Biochemist: The target is a DUF5659 domain-containing protein from Bacillota.

Target sequence: MTKEEALKIIKTENLQNYNWFSQRNTSHDEVGIIMKDNIWIVYSADERAYIRNQVKFQSESDALTEFIERLRADKILKSL

Starting binder: QNFFNFSASVPQIGRFLVELARALGREPSLAERALPVGKELRERFGEEFERAVASLAEDERRRVEAALARLDELERRQ

Co-folded model of the target and the binder:
Amino acid sequence: MTKEEALKIIKTENLQNYNWFSQRNTSHDEVGIIMKDNIWIVYSADERAYIRNQVKFQSESDALTEFIERLRADKILKSL
Amino acid sequence: QNFFNFSASVPQIGRFLVELARALGREPSLAERALPVGKELRERFGEEFERAVASLAEDERRRVEAALARLDELERRQ
């Protein structure tokens, strides 16, 4: 998966509440993807903005796949 | 429509179940709306669903199993 493909999925599926490669303070209930020291990090933050379930990748494609899957899961839970 | 229009790995199914259990703990009234999600998870992911539950850390597994048991009880009353 490329960045272009991931951004198209985000727009087309109306995926929300994420951090896209921004080095900033974590917001509550978000899913983030960042790159630090040539490693991709995908994380989820809880309602208090604490990091939960952080996974590291050496492949951007693998990181983007994980990031999109987490956003899709969040969308399902919000629809309930 | 189906809730899961995508593939998911064993760890991702497990993560979803933990989040579902947390949501049900915070708002128990979600249980009826969650019934079709739980059914689709089992039908779509089958063995991967069972492995996901078995692979959870003990405290998370207990919470997920309790949530699933509540959903099963609710379904029996229908």

Structural biologist: Every structure and every verdict on binding here comes from prediction rather than measurement.

Biochemist: The first step combines L20Y and L30D. Binder Leu20, in helix 1, rests on target Leu77, and binder Leu30, in helix 2, on target Leu80. How would you describe the impact on binding?

Structural biologist: Strongly negative, by prediction, with no reliable bound structure. A larger ring and a charged carboxylate probably suit these leucine contacts poorly, though their effects can't be separated. The starting design remains the parent, the best so far and the basis for the next step.

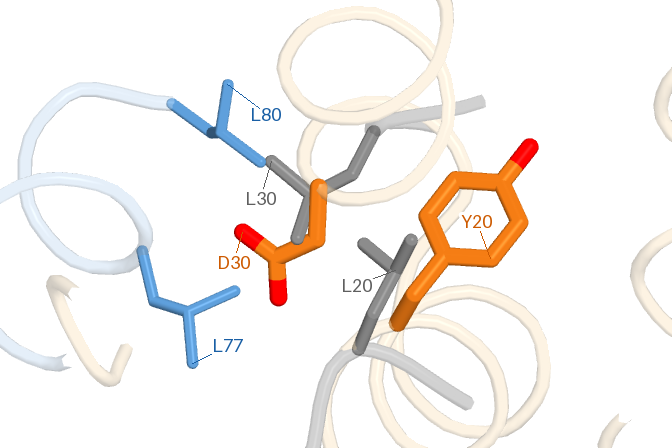
L20Y and L30D are overlaid on the parent's pose near target Leu77 and Leu80, with old side chains gray, new ones orange and target residues blue. Throughout, dashed lines are the polar contacts of just the one model drawn; a bond that most other predictions lack is treated as absent in the text.

Biochemist: Binder Gln12, in helix 1, hydrogen-bonds to target Glu66 and Glu69. Does Q12K hurt binding when paired with L30W, at the contact with target Leu80?

Structural biologist: Yes, it badly hurts predicted binding, and no dependable pose emerges. Lysine would complement the glutamates in charge, so the trouble may be fitting either new side chain. Neither is kept.

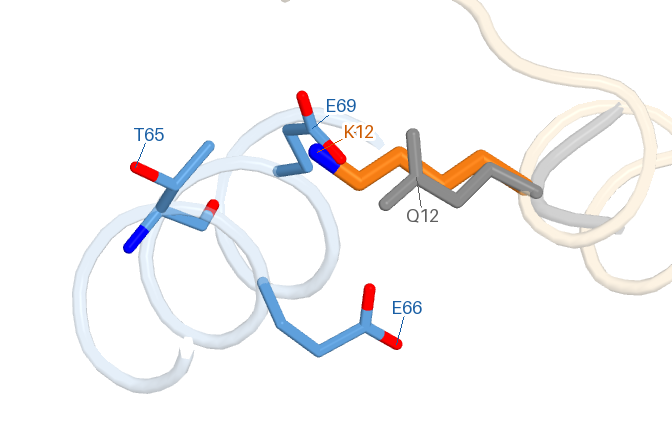
Q12K is overlaid on the parent's pose near target Glu66 and Glu69.

Biochemist: Binder Glu19, in helix 1, forms a salt bridge with target Arg52 and touches Leu77. Binder Arg33, in helix 2, lies against target Leu80 and hydrogen-bonds to its backbone. With E19R and R33K, is it gain, loss or no real change?

Structural biologist: A predicted gain, with a shifted pose. Binder Arg19 forms a salt bridge with target Asp74 and touches Asp29 and Leu77, while binder Lys33 still meets target Leu80, without the hydrogen bond. Binder Arg15 also switches its salt bridge from target Glu66 to Asp74. A positive charge plausibly suits this acidic patch, but the credit belongs to the pair. Both enter the parent.

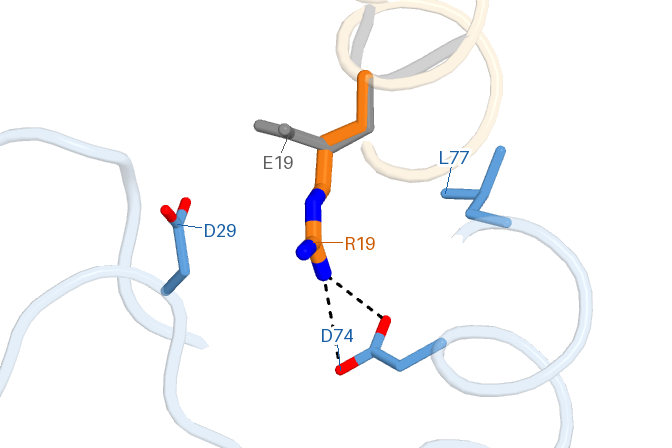
E19R is shown with target Asp29, Asp74 and Leu77, with the earlier binder laid onto the variant's pose.

Biochemist: Phe6, in the binder's opening loop, leans on target Glu69. What does F6L do to affinity?

Structural biologist: It sharply reduces predicted affinity and leaves the binder's placement uncertain. Leucine is hydrophobic too, so the ring's size or flat shape may matter. Phe6 stays.

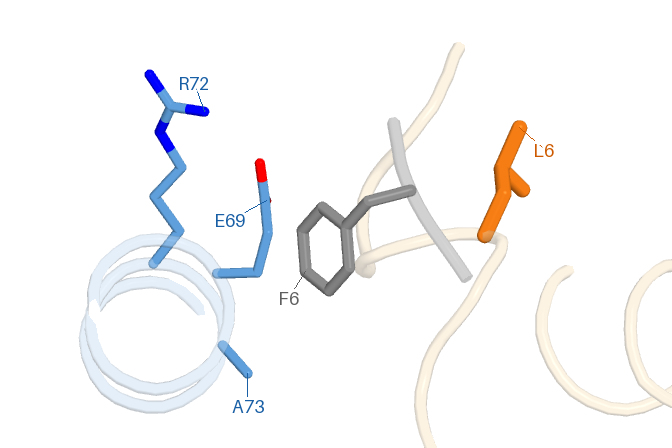
F6L is overlaid on the parent's pose near target Glu69, Arg72 and Ala73.

Biochemist: Binder Arg22, in helix 1, makes salt bridges with target Asp29 and Glu47. How would you describe the impact of R22G?

Structural biologist: Very negative, the prediction says, with no trustworthy pose. Glycine can form neither bridge and tends to loosen helices, and both effects could contribute. Arg22 stays.

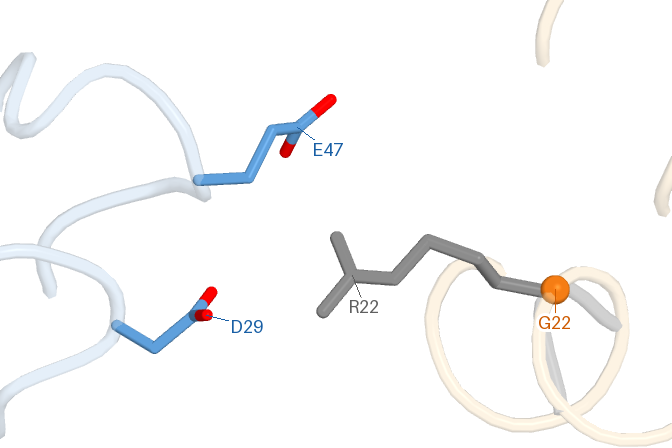
R22G is overlaid on the parent's pose near target Asp29 and Glu47.

Biochemist: Binder Arg19 pairs with target Asp74 and touches Asp29 and Leu77. Does R19Q hurt binding?

Structural biologist: Yes, modelled binding is weaker. Glutamine keeps the contact with target Leu77 but loses both aspartates, which suggests that arginine's charge and reach are useful here. Binder Glu60 comes to touch target Arg52, apparently without making up the difference. The parent keeps Arg19.

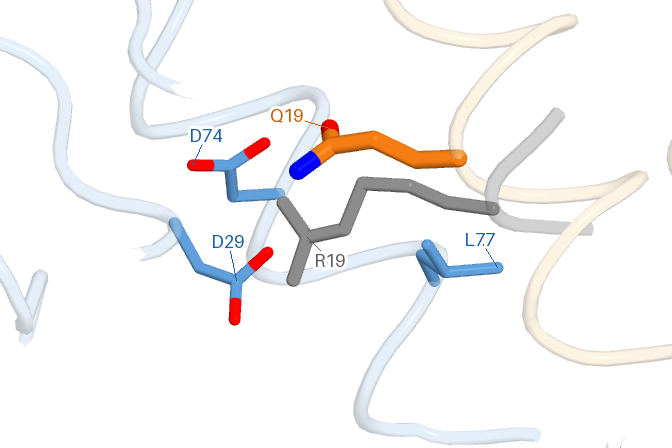
R19Q is shown with target Asp29, Asp74 and Leu77.

Biochemist: Binder Leu30 only grazes target Leu80 in this parent. Say we introduce L30M. Gain, loss or no real change?

Structural biologist: A large predicted loss, without a convincing bound arrangement. So faint a contact doesn't explain it. Leu30 might support the binder's own fold, and it is retained.

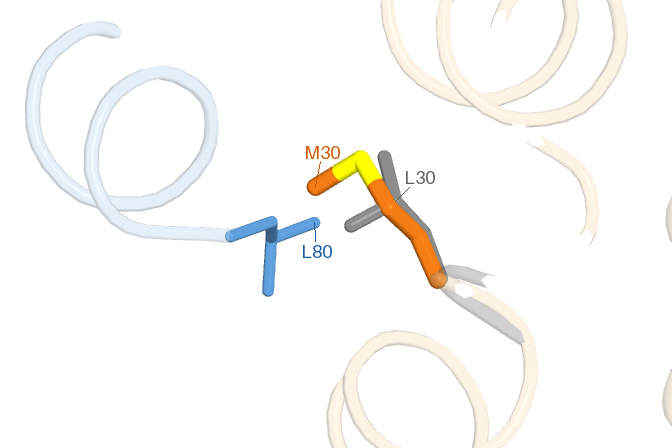
L30M is overlaid on the parent's pose near target Leu80.

Biochemist: Binder Phe16, in helix 1, covers target Ala73, Ile76 and Leu77, and binder Arg19 bridges to target Asp74. What do F16R and R19K together do to affinity?

Structural biologist: They greatly reduce computed affinity, and the pose becomes unreliable. Putting a charge on that hydrophobic patch is a plausible cause, but the shorter lysine could also contribute. Both are dropped.

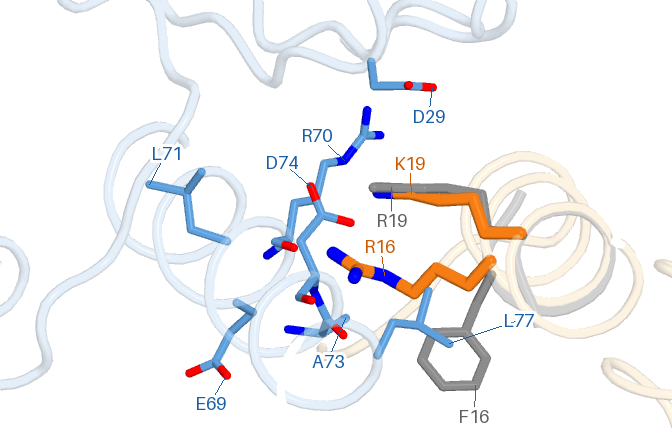
F16R and R19K are overlaid on the parent's pose near target Asp29, Ala73, Asp74 and Leu77.

Biochemist: Binder Arg19 touches target Leu77 as well as the two aspartates. How would you describe the impact of R19F?

Structural biologist: Heavily negative in the prediction, with no clear docking position. Glutamine also lacks the salt bridge yet costs less, so a bulky nonpolar ring probably fits poorly among the carboxylates. The parent is unchanged.

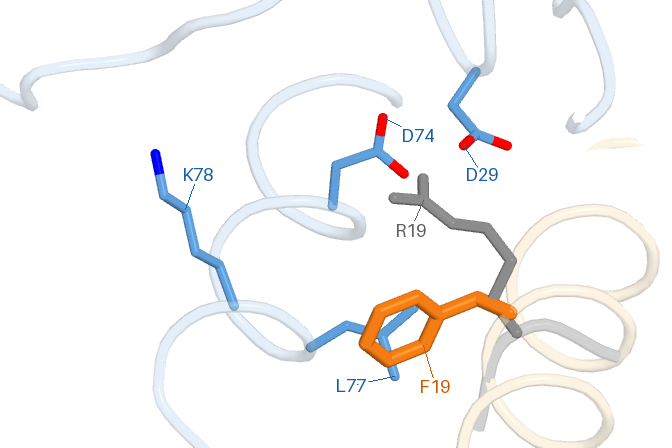
R19F is overlaid on the parent's pose near target Asp29, Asp74 and Leu77.

Biochemist: Does R19P, replacing that same partner of target Asp74, hurt binding?

Structural biologist: Yes, predicted binding suffers severely, and no pose can be trusted. Besides lacking the charge, proline cannot donate a backbone hydrogen bond and likely distorts helix 1. Arg19 stays.

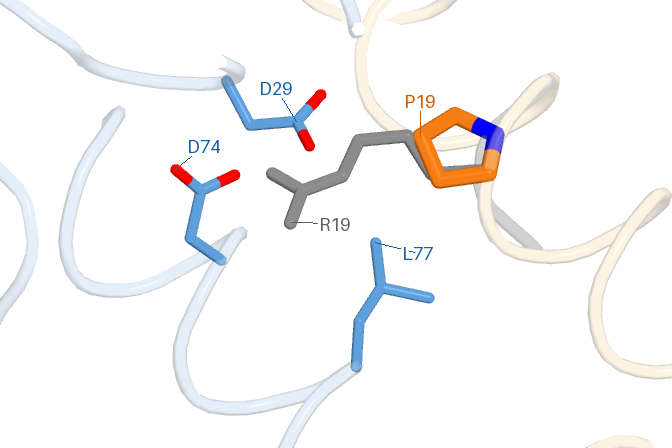
R19P is overlaid on the parent's pose near target Asp29, Asp74 and Leu77.

Biochemist: Phe3, in the binder's loop, sits against target Ile76. Is F3Y a gain, a loss or no real change?

Structural biologist: A large computed loss, leaving no reliable contacts to inspect. Tyrosine adds only a hydroxyl, which may be costly to bury in nonpolar surroundings. Phe3 is kept.

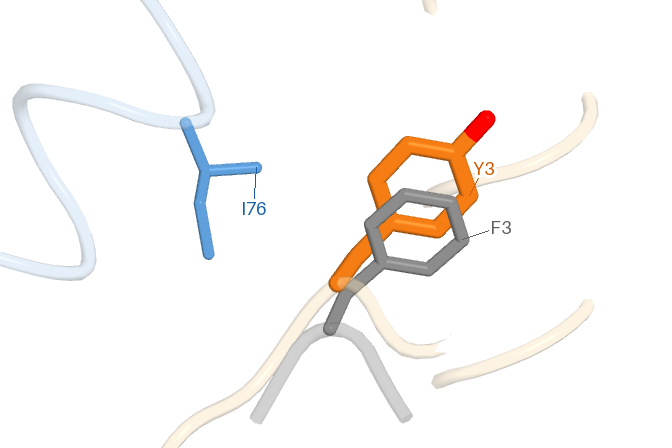
F3Y is shown with target Ile76.

Biochemist: Its neighbor, binder Phe4, also rests on target Ile76. What does F4Y do to affinity?

Structural biologist: Expected affinity falls steeply, and the placement is again uncertain. Together, the two results suggest that the cluster around target Ile76 tolerates added polarity poorly. Phe4 stays too.

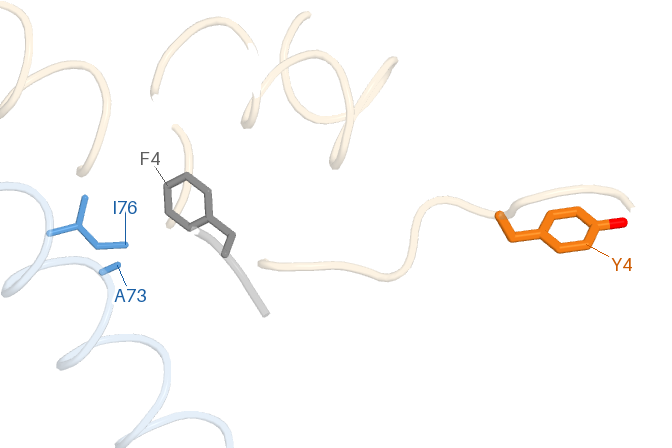
F4Y is overlaid on the parent's pose near target Ala73 and Ile76.

Biochemist: Ala8, in the binder's loop, has no consistent contact with the target. How would you describe the impact of A8M?

Structural biologist: Positive, according to the prediction. Binder Met8 just brushes target Ala73. Its longer, flexible side chain may extend the hydrophobic interface, although such light contact is only a partial explanation. Met8 joins the parent.

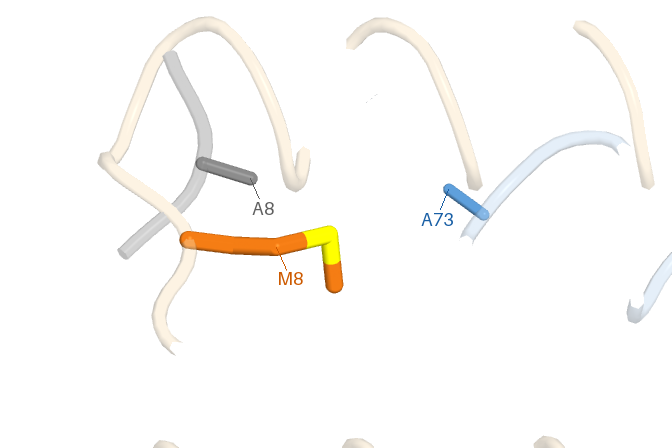
A8M is shown with target Ala73.

Biochemist: Binder Arg15, in helix 1, hydrogen-bonds to target Ser44 and bridges to Asp74, while lying against the target's positively charged Arg70. Does R15F hurt binding?

Structural biologist: No, it is predicted to help. Binder Phe15 settles against target Ser44 and Arg52, and the backbone of binder Pro11 gains a hydrogen bond to target Asn53. Relief of charge repulsion, together with ring packing, probably outweighs the lost polar bonds. Phe15 is carried forward.

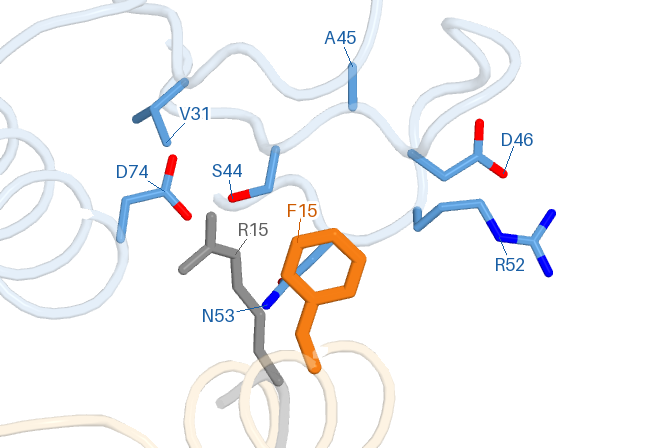
R15F is shown with target Val31, Ser44, Arg52, Asn53 and Asp74.

Biochemist: Ser7, in the binder's loop, makes glancing contact with target Glu69. Say we introduce S7P. Gain, loss or no real change?

Structural biologist: No real change in predicted binding. Proline sits more fully against target Glu69, and binder Arg19 picks up contact with target Asp29. The loop seems to accommodate proline without benefiting, so Ser7 stays.

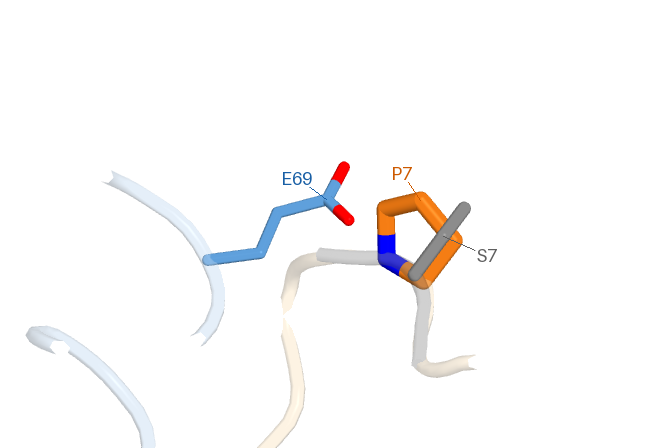
S7P is shown with target Glu69.

Biochemist: Binder Ala34, in helix 2, only just reaches target Leu80. What does A34L do to affinity?

Structural biologist: It lowers modelled affinity a great deal, with no credible pose. There may be too little room for leucine, against either the target or the binder's own helices. Ala34 remains.

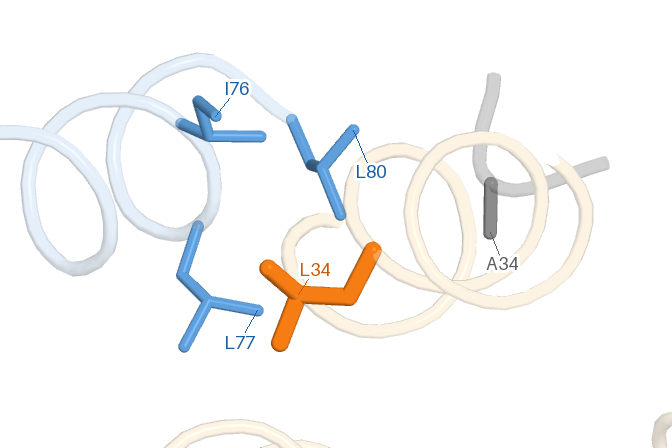
A34L is overlaid on the parent's pose near target Ile76, Leu77 and Leu80.

Biochemist: Binder Gln12 now lies against target Arg70. How would you describe the impact of Q12A?

Structural biologist: Strongly positive, by prediction. The backbone of binder Ala12 hydrogen-bonds to target Glu66. Binder Ser9 gains hydrogen bonds to target Glu66 and, through its own backbone, Glu69, while binder Met8 settles onto target Ala73. In exchange, binder Phe6 loses target Glu69 and Ala73, and binder Pro11 loses its bond to target Asn53. The small side chain probably lets this stretch seat more closely. Ala12 enters the parent.

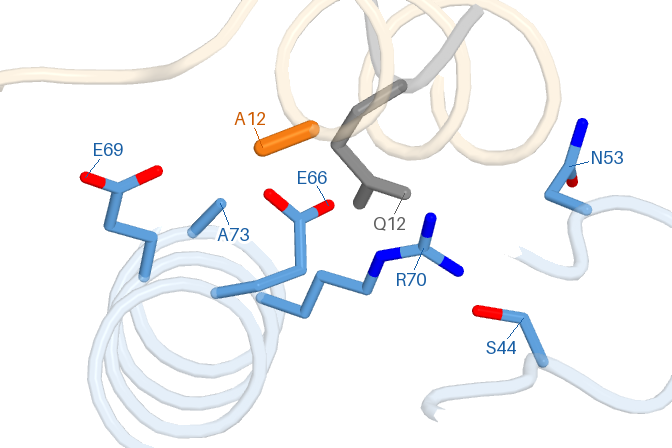
Q12A is shown with target Glu66, Glu69, Arg70 and Ala73.

Biochemist: Binder Ala12 has that backbone bond to target Glu66. Does A12R hurt binding?

Structural biologist: Yes, predicted binding is far weaker. Arginine forms a salt bridge with target Glu66 and touches Glu69, but binder Ser9 loses its hydrogen bonds to them, and binder Met8 leaves target Ala73. Even with another new bridge, from binder Arg63 to target Glu47, the added bulk seems to cost more than charge pairing returns. Ala12 stays.

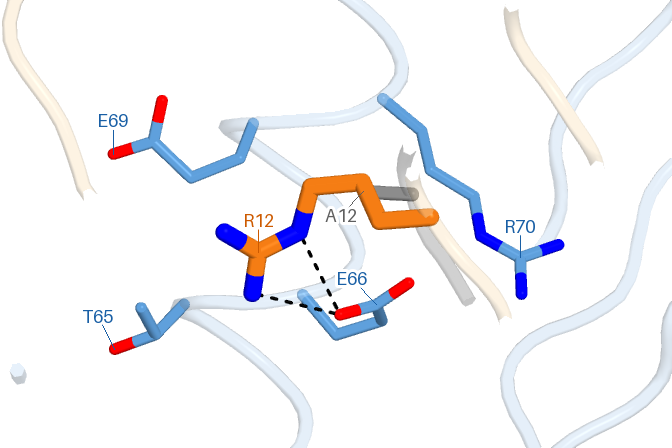
A12R is shown with target Glu66, Glu69 and Arg70.

Biochemist: Which design is best overall?

Structural biologist: The one carrying A8M, Q12A, R15F, E19R and R33K. It is predicted to bind far better than the start, with a confidently modelled interface.

Final binder: QNFFNFSMSVPAIGFFLVRLARALGREPSLAEKALPVGKELRERFGEEFERAVASLAEDERRRVEAALARLDELERRQ

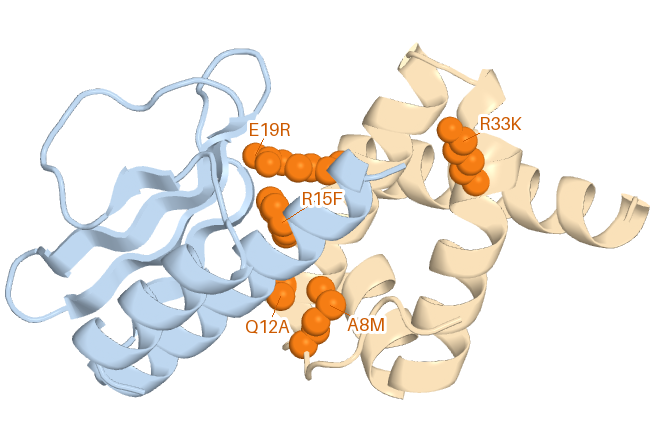
The final complex is shown with the target pale blue, the binder pale orange and the side chains that differ from the start as orange spheres.

Biochemist: So what does this target want from a binder?

Structural biologist: The predictions favor nonpolar cover for the target's helical face at Ala73, Ile76 and Leu77. The binder supplies it with Phe3, Phe4, Phe6 and Met8 from the loop, and Phe16 and Leu20 from helix 1. At binder position 15 they prefer phenylalanine to arginine, and the ring ends up against target Val31, Ser44, Arg70 and Asp74.

Alongside that patch, they favor arginines at binder positions 19 and 22, the first pairing with target Asp74 and the second with target Asp29 and Glu47. Binder Asp59 and Glu60 also bridge to target Arg52, though no substitution tests them. Near target Glu66 and Glu69, close fit appears to matter more than opposite charge, with alanine at binder position 12 allowing its backbone and binder Ser9 to make hydrogen bonds.

In the binder, the predictions argue against tyrosine at 3 or 4, leucine at 6, long side chains at 12, glutamine, phenylalanine or proline at 19, and glycine at 22. They also favor keeping Leu30 and Ala34, a reminder that a residue making little contact with the target may still be costly to replace.